Side-chain substitutions in a minibinder for an Rrf2 family regulator

The target is an Rrf2 family transcriptional regulator from a candidate division Zixibacteria bacterium: MQISRKADYALRAITFLVNQPENKRSSISEIAESEGIPRDFLAKILKELCRTGFLKSFQGVTGGYQLAKDKSQISFLNVIEAMQGEVKVNMCVDDNGGCQCNHRISCTMLPFWKKIQKNVVRDLSEVTFDDPKFIRK

The starting design is a 94-residue minibinder: GVTARDFYELARELLYAMGNEEALEELEEAFQANADGDFNRQFDAILIVLEKFLSEEDRDELYDSIADYDIGDADKLYKLFKKFVKKKKKKAAQ

Co-folded model of the target and the binder:
């Protein structure tokens, strides 16, 4: 399974925000410094997270970012797919790239990869940001 | 395998070619400060230093080249980063 750098940074940014007081507006610099992410790279990611409905932004000197959804409504799968597209465990389950081996029609492994794919997608969808394990001390 | 030190050496080559001694010193400090971190933490520390000293255009080019690729594929990242560094070293030499 492949997790892009963009998706990884997005997951870290949301993890930071779920640990803030509900009404706090967090600046780009604050998030970048806490999570160790390049500021300008993070700015692009936060903009996309706003466009896709995970965050809302506020302008001005008292501005910043907040979650736009309840943390129980945000899953790892939601965030990853918003940043990089559909999760695929390998090329065999990718409808666009498909199997690259000689056993395409008679492939005995493909049913096992499809089952693994389904389980991975389910597991990612069940991890939501309201899990107490995301609370930092 | 490819390590965070391999990326450090590429970044050092670029900053050296740009003639920026402050950037070289900051790169060394950031890399040493994150020596106990995993690969991605060390790589992120290198990116943060480069962000301070690259132009906005060069930063955008770098981020676009690495944004969509698997964070666990150090070999792919190294090839992309090496290509970027080679291009910018030639620009700096002119």
């Amino acid at each position: 399974m492949q997790i892009s750098r963009k998706a990884d940074y997005a997951l870290r940014a949301i993890t930071f925000l779920v640990n803030q007081p509900e009404n706090k507006r967090s600046s780009i610099s604050e998030i970048a410094e806490s999570e160790g992410i390049p500021r300008d790279f993070l700015a692009k990611i936060l903009k996309e997270l706003c466009r896709t409905g995970f965050l809302k932004s506020f302008q001005g000197v008292t501005g910043g970012y907040q979650l736009a959804k309840d943390k129980s409504q945000i899953s790892f799968l939601n965030v990853i797919e918003a940043m990089q597209g559909e999760v695929k465990v390998n090329m065999c389950v990718d409808d666009n790239g498909g199997c690259q081996c000689n056993h395409r029609i008679s492939c005995t492994m493909l049913p096992f990869w499809k089952k693994i794919q389904k389980n991975v997608v389910r597991d990612l969808s069940e991890v939501t940001f309201d899990d107490p394990k995301f609370i930092r001390k | 395998g490819v390590t965070a030190r391999d990326f450090y050496e590429l970044a050092r080559e670029l900053l050296y070619a740009m003639g920026n001694e402050e950037a070289l010193e900051e790169l060394e400090e950031a890399f040493q400060a994150n020596a106990d971190g995993d690969f991605n933490r060390q790589f992120d520390a290198i990116l943060i230093v480069l962000e301070k000293f690259l132009s906005e255009e060069d930063r955008d080019e770098l981020y676009d080249s690495i944004a969509d690729y698997d964070i666990g594929d150090a070999d792919k990242l190294y090839k992309l980063f090496k290509k970027f560094v080679k291009k910018k070293k030639k620009k700096a030499a002119q």

The site spans two stretches of the target. One runs from a loop at Q2 to S4 into a helix bearing R5, K6, D8, Y9 and R12. The other runs from a loop at G36 to P38 into a helix bearing R39, D40, F41, K44 and I45. The binder meets them with its third and fourth helices and the following loop.

All structures and binding outcomes here are computed, and none has been tested by experiment. Each mutant carries one substitution in the binder and is compared with the baseline, the best design so far, which changes only when a mutant improves on it.

Relative to the starting baseline, D70S does not appreciably alter the predicted association with the target. The binder's loop aspartate rests against target Q2, and serine keeps that contact while adding a hydrogen bond to it. Neither the charge nor the new bond seems to matter much, and D70 stays.

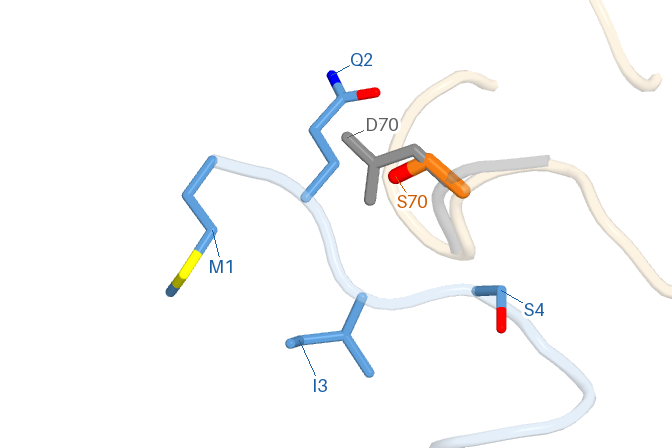
D70S is shown near target M1, Q2, I3 and S4, with the old side chain gray, the new one orange and target residues blue. In every panel, a dashed line is a polar contact in that particular model; only those that persist from model to model count as bonds in the text.

The predicted outcome of I71L for engagement of the target is a loss. In the binder's loop, I71 makes a backbone hydrogen bond with target I3 and lies against target R5 and D8. Leucine retains only the R5 contact, although binder D70 now touches target I3. Moving the branch one carbon outward may disturb the backbone pairing.

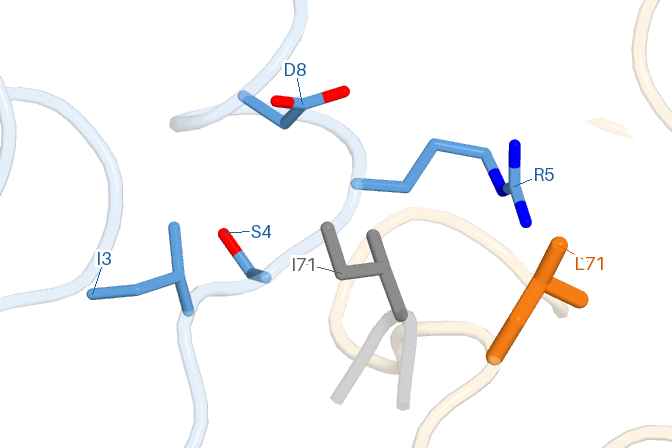
I71L is shown with target I3, S4, R5 and D8.

The N40Q variant loses much of its predicted affinity. N40, on the binder's third helix, hydrogen-bonds to target R5, whereas the glutamine mutant cannot be placed reliably on the target. Since both side chains end in an amide, the position probably depends on exact reach.

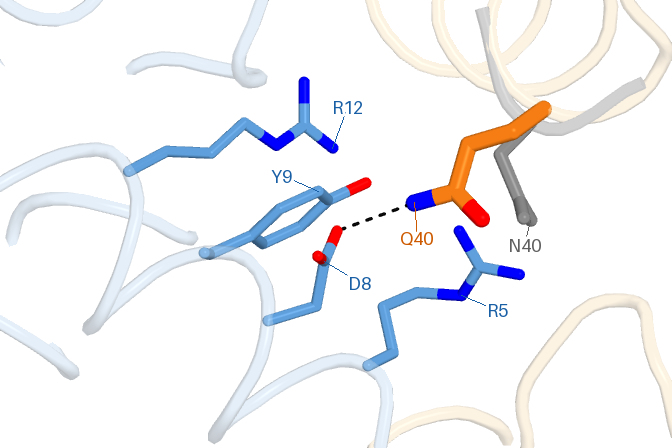
N40Q is shown with target R5, D8, Y9 and R12.

As a variant of the baseline, Y63R is expected to be a far weaker binder. Y63, on the binder's fourth helix, lies against target P38, D40 and F41. Arginine might in principle pair with that aspartate, but no dependable complex emerges. A flexible, charged chain is presumably a poor replacement for a flat ring beside proline and phenylalanine.

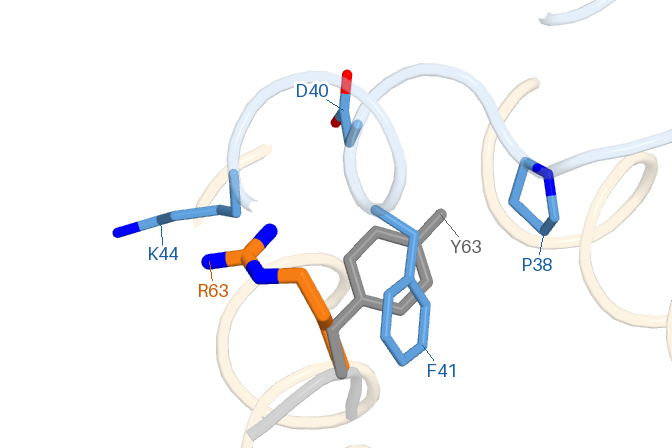
Y63R is shown with target P38, D40, F41 and K44.

For modelled binding to the target, D68S is detrimental. This binder loop residue only grazes target S4 and K6, and serine grazes S4 alone. The salt bridge from binder D64 to target K44 also disappears. Negative charge near these lysines may help, though such faint direct contacts leave the cause unclear.

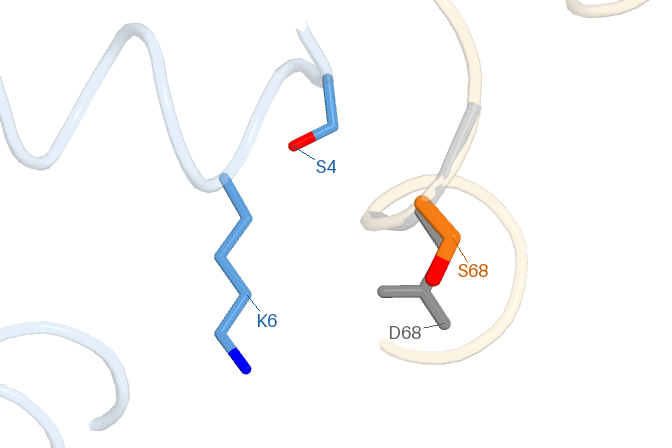
D68S is shown with target S4 and K6.

Compared with the baseline, I66A weakens the predicted association. I66, on the binder's fourth helix, touches target R5 and F41, linking the two stretches of the site. With alanine the binding geometry becomes uncertain, plausibly because a methyl group cannot fill that space.

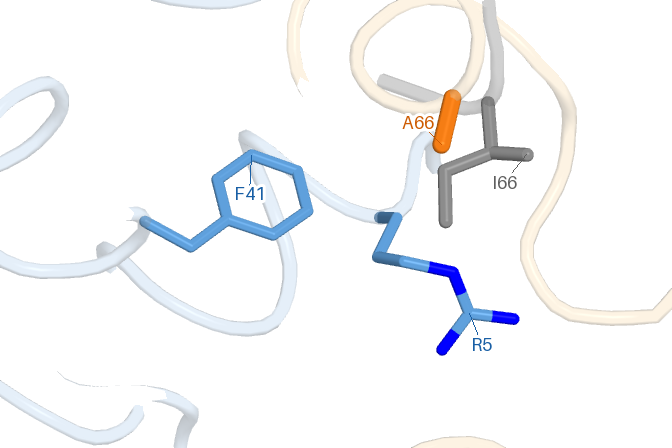
I66A is shown with target R5 and F41.

The computed outcome of Y63M is a large loss of engagement. The binder gives up the ring that covers target P38, D40 and F41, and the model finds no convincing arrangement with methionine. A nonpolar chain thus fares poorly too, suggesting that shape matters here.

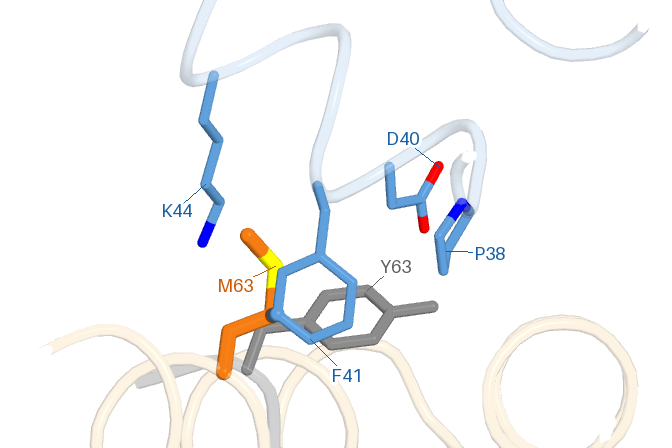
Y63M is shown with target P38, D40, F41 and K44.

The F43L variant gains predicted affinity and becomes the baseline. On the binder's third helix, leucine lies against target R5 just as phenylalanine does. The only other change brings binder R41 near target R12, an approach of like charges that should not help. The smaller residue may fit better, but the contacts do not explain the gain.

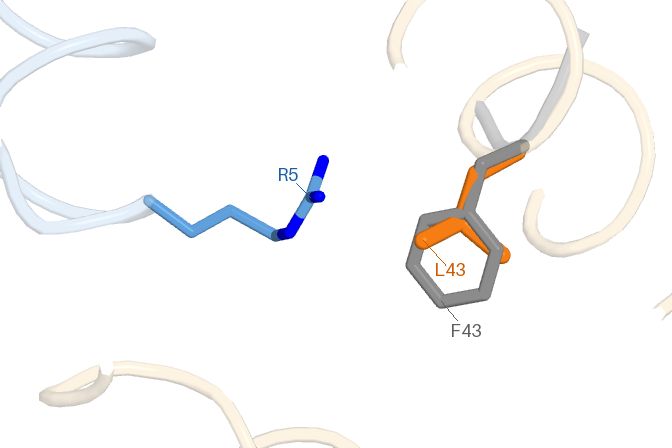
F43L is shown with target R5.

On the new baseline, Y63L is predicted to be a much weaker binder. Leucine keeps the contact with target F41 and reaches K44, but leaves P38 and D40, while binder I66 loses touch with target R5. Together with arginine and methionine, it suggests that tyrosine's broad, rigid ring helps seat the fourth helix.

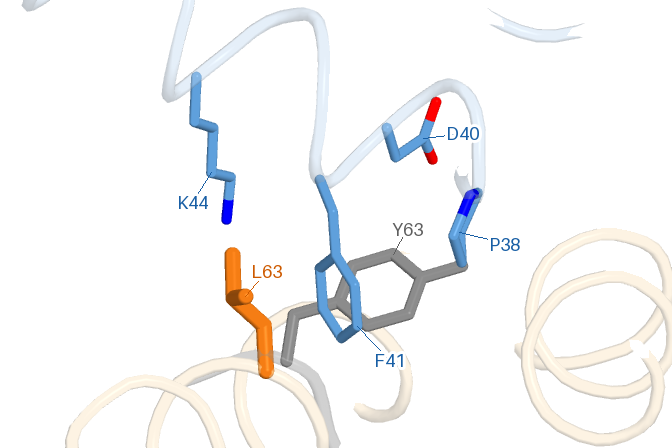
Y63L is shown with target P38, D40, F41 and K44.

For predicted binding, L43R is strongly detrimental. The binder's leucine rests on target R5, and with arginine in its place no trustworthy complex is obtained. Repulsion between the arginines could contribute, as could the loss of a compact nonpolar shape.

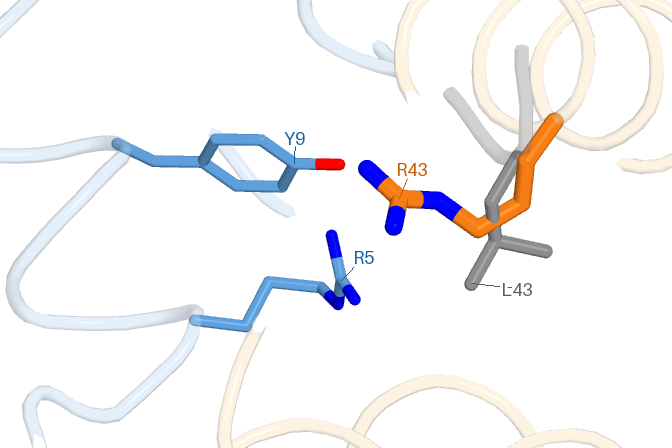
L43R is shown with target R5 and Y9.

Relative to the baseline, I71F greatly weakens the computed association. Isoleucine fits against target R5 and D8 while its backbone pairs with I3, but the phenylalanine mutant has no well-defined position on the target. The ring is probably too bulky for this spot.

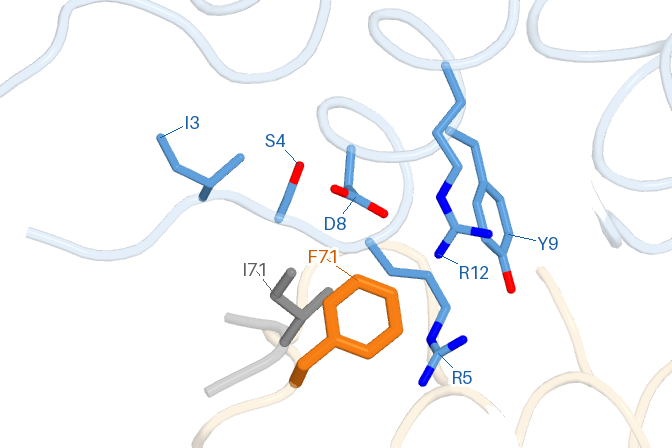
I71F is shown with target I3, S4, R5, D8, Y9 and R12.

The predicted outcome of A67W is a severe loss of engagement. A67, at the start of the binder's loop, touches target F41 and makes a backbone hydrogen bond with K6. Tryptophan leaves the complex unresolved, perhaps because so large a side chain holds the backbones apart.

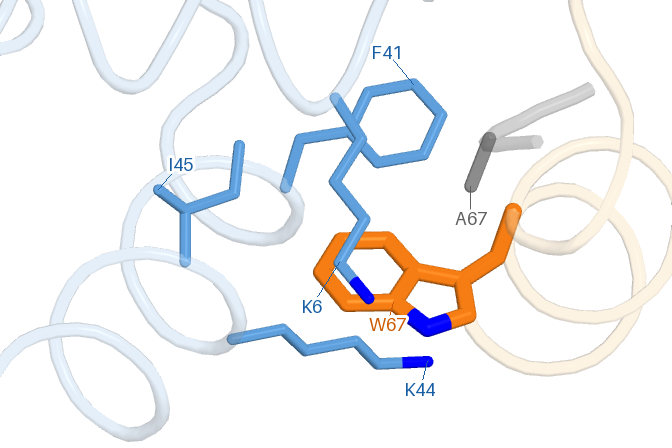
A67W is shown with target K6, F41, K44 and I45.

The I71T variant suffers a large drop in modelled affinity. Threonine preserves the backbone bond with target I3, adds another hydrogen bond to that backbone and still touches R5. However, it loses target D8, and binder I66 loses target R5. Backbone pairing alone appears insufficient, and isoleucine's particular nonpolar shape seems to count, since leucine also gives up D8.

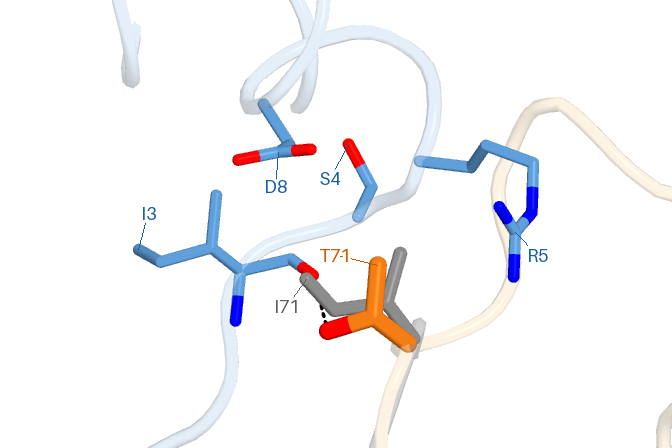
I71T is shown with target I3, S4, R5 and D8.

As a variant of the baseline, L43M is a far weaker binder in the prediction. Leucine's contact with target R5 gives way to a complex that cannot be modelled with confidence. Methionine is uncharged, so repulsion cannot be the whole story at binder position 43. The more rigid leucine and phenylalanine both do better than the long, flexible chains.

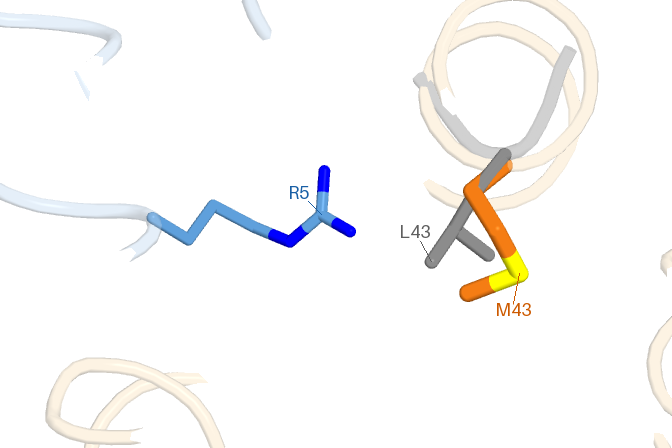
L43M is shown with target R5.

For expected binding to the target, E51W is detrimental. E51, on the binder's third helix, lies against target P38, R39 and D40 and hydrogen-bonds to the backbone of R39 and D40, despite the latter's like charge. Tryptophan covers P38, D40 and F41 but loses those bonds, and several contacts elsewhere shift. The glutamate probably caps the start of the target helix, where free backbone NH groups welcome an acceptor.

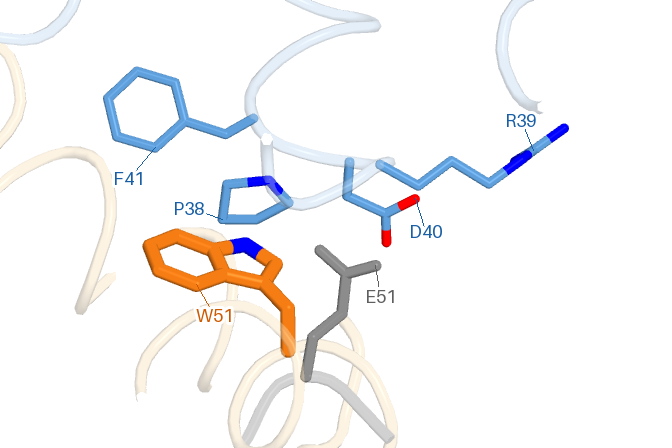
E51W is shown with target P38, R39, D40 and F41.

Against the baseline, A67I greatly strengthens the predicted association and is carried forward. Isoleucine gives up alanine's contact with target F41, but packs against R5, K6 and Y9 and extends the backbone hydrogen bonding from K6 to R5. Binder R59, L62 and Y63 gain contacts with target D40, F41 and K44, respectively. Binder L43 leaves target R5, Y63 leaves target D40, and the bridge from D64 to target K44 opens. A medium-sized branched residue seems to fill space that alanine leaves empty and tryptophan would overfill.

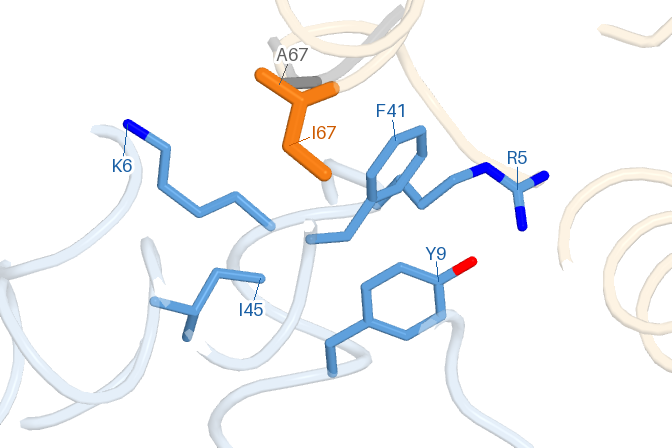
A67I is shown with target R5, K6, Y9, F41 and I45.

The computed outcome of I66Y is a large loss. In this baseline, binder I66 touches only target F41. Tyrosine keeps that contact and also packs against and hydrogen-bonds to target R5, but a salt bridge between binder D68 and target K6 is lost. The ring may displace the adjoining loop. As alanine is also unfavorable, the position appears to need intermediate bulk.

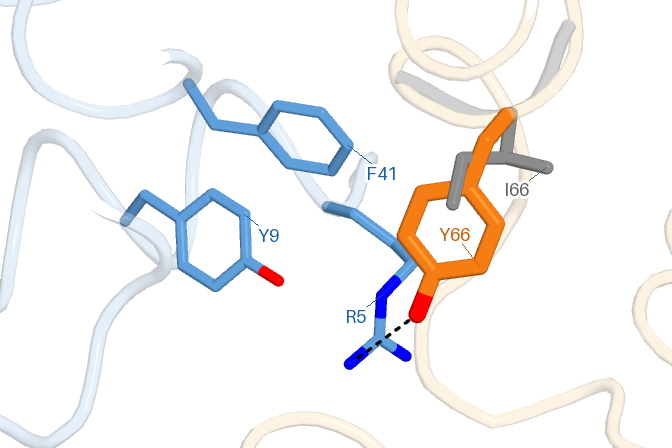
I66Y is shown with target R5, Y9 and F41.

The best design carries F43L and A67I. Its interface is modelled with confidence, and it is predicted to bind far better than the starting design: GVTARDFYELARELLYAMGNEEALEELEEAFQANADGDFNRQLDAILIVLEKFLSEEDRDELYDSIIDYDIGDADKLYKLFKKFVKKKKKKAAQ

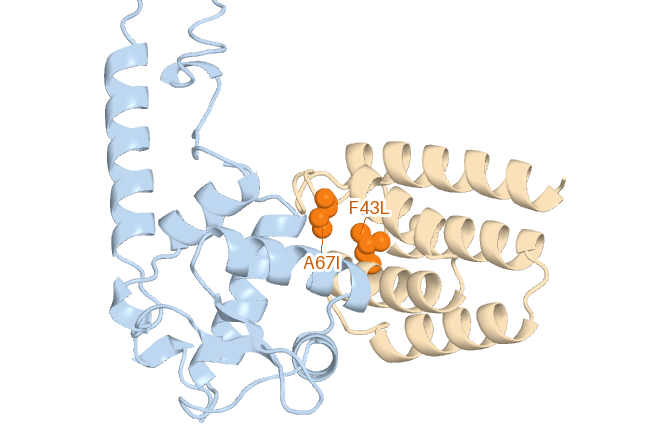
The final complex is shown with the target pale blue, the binder pale orange and the side chains that differ from the start as orange spheres.

The predictions favor a binder loop that pairs with the backbone of target I3, R5 and K6, with isoleucine at binder positions 67 and 71 packing around R5. Over target F41 they favor isoleucine at binder position 66 and tyrosine at 63. On the binder's third helix they favor a short amide at 40 for target R5, leucine at 43, and glutamate at 51 for the backbone of target R39 and D40. Aspartate is preferred to serine at binder position 68, beside target K6, whereas 70 accepts either.

Other contacts persist but are untested by substitution. Binder D44 engages target R5, Y9 and R12, binder L47 and I48 cover target P38, and binder R59 and D60 form salt bridges with target D40 and K44, respectively.

The models disfavor large rings at binder positions 51, 66, 67 and 71, long flexible chains at 43 and 63, and shrinking the side chain at 66 or 71. For this target they favor close fit over extra hydrogen bonds, and even a conservative exchange can be costly.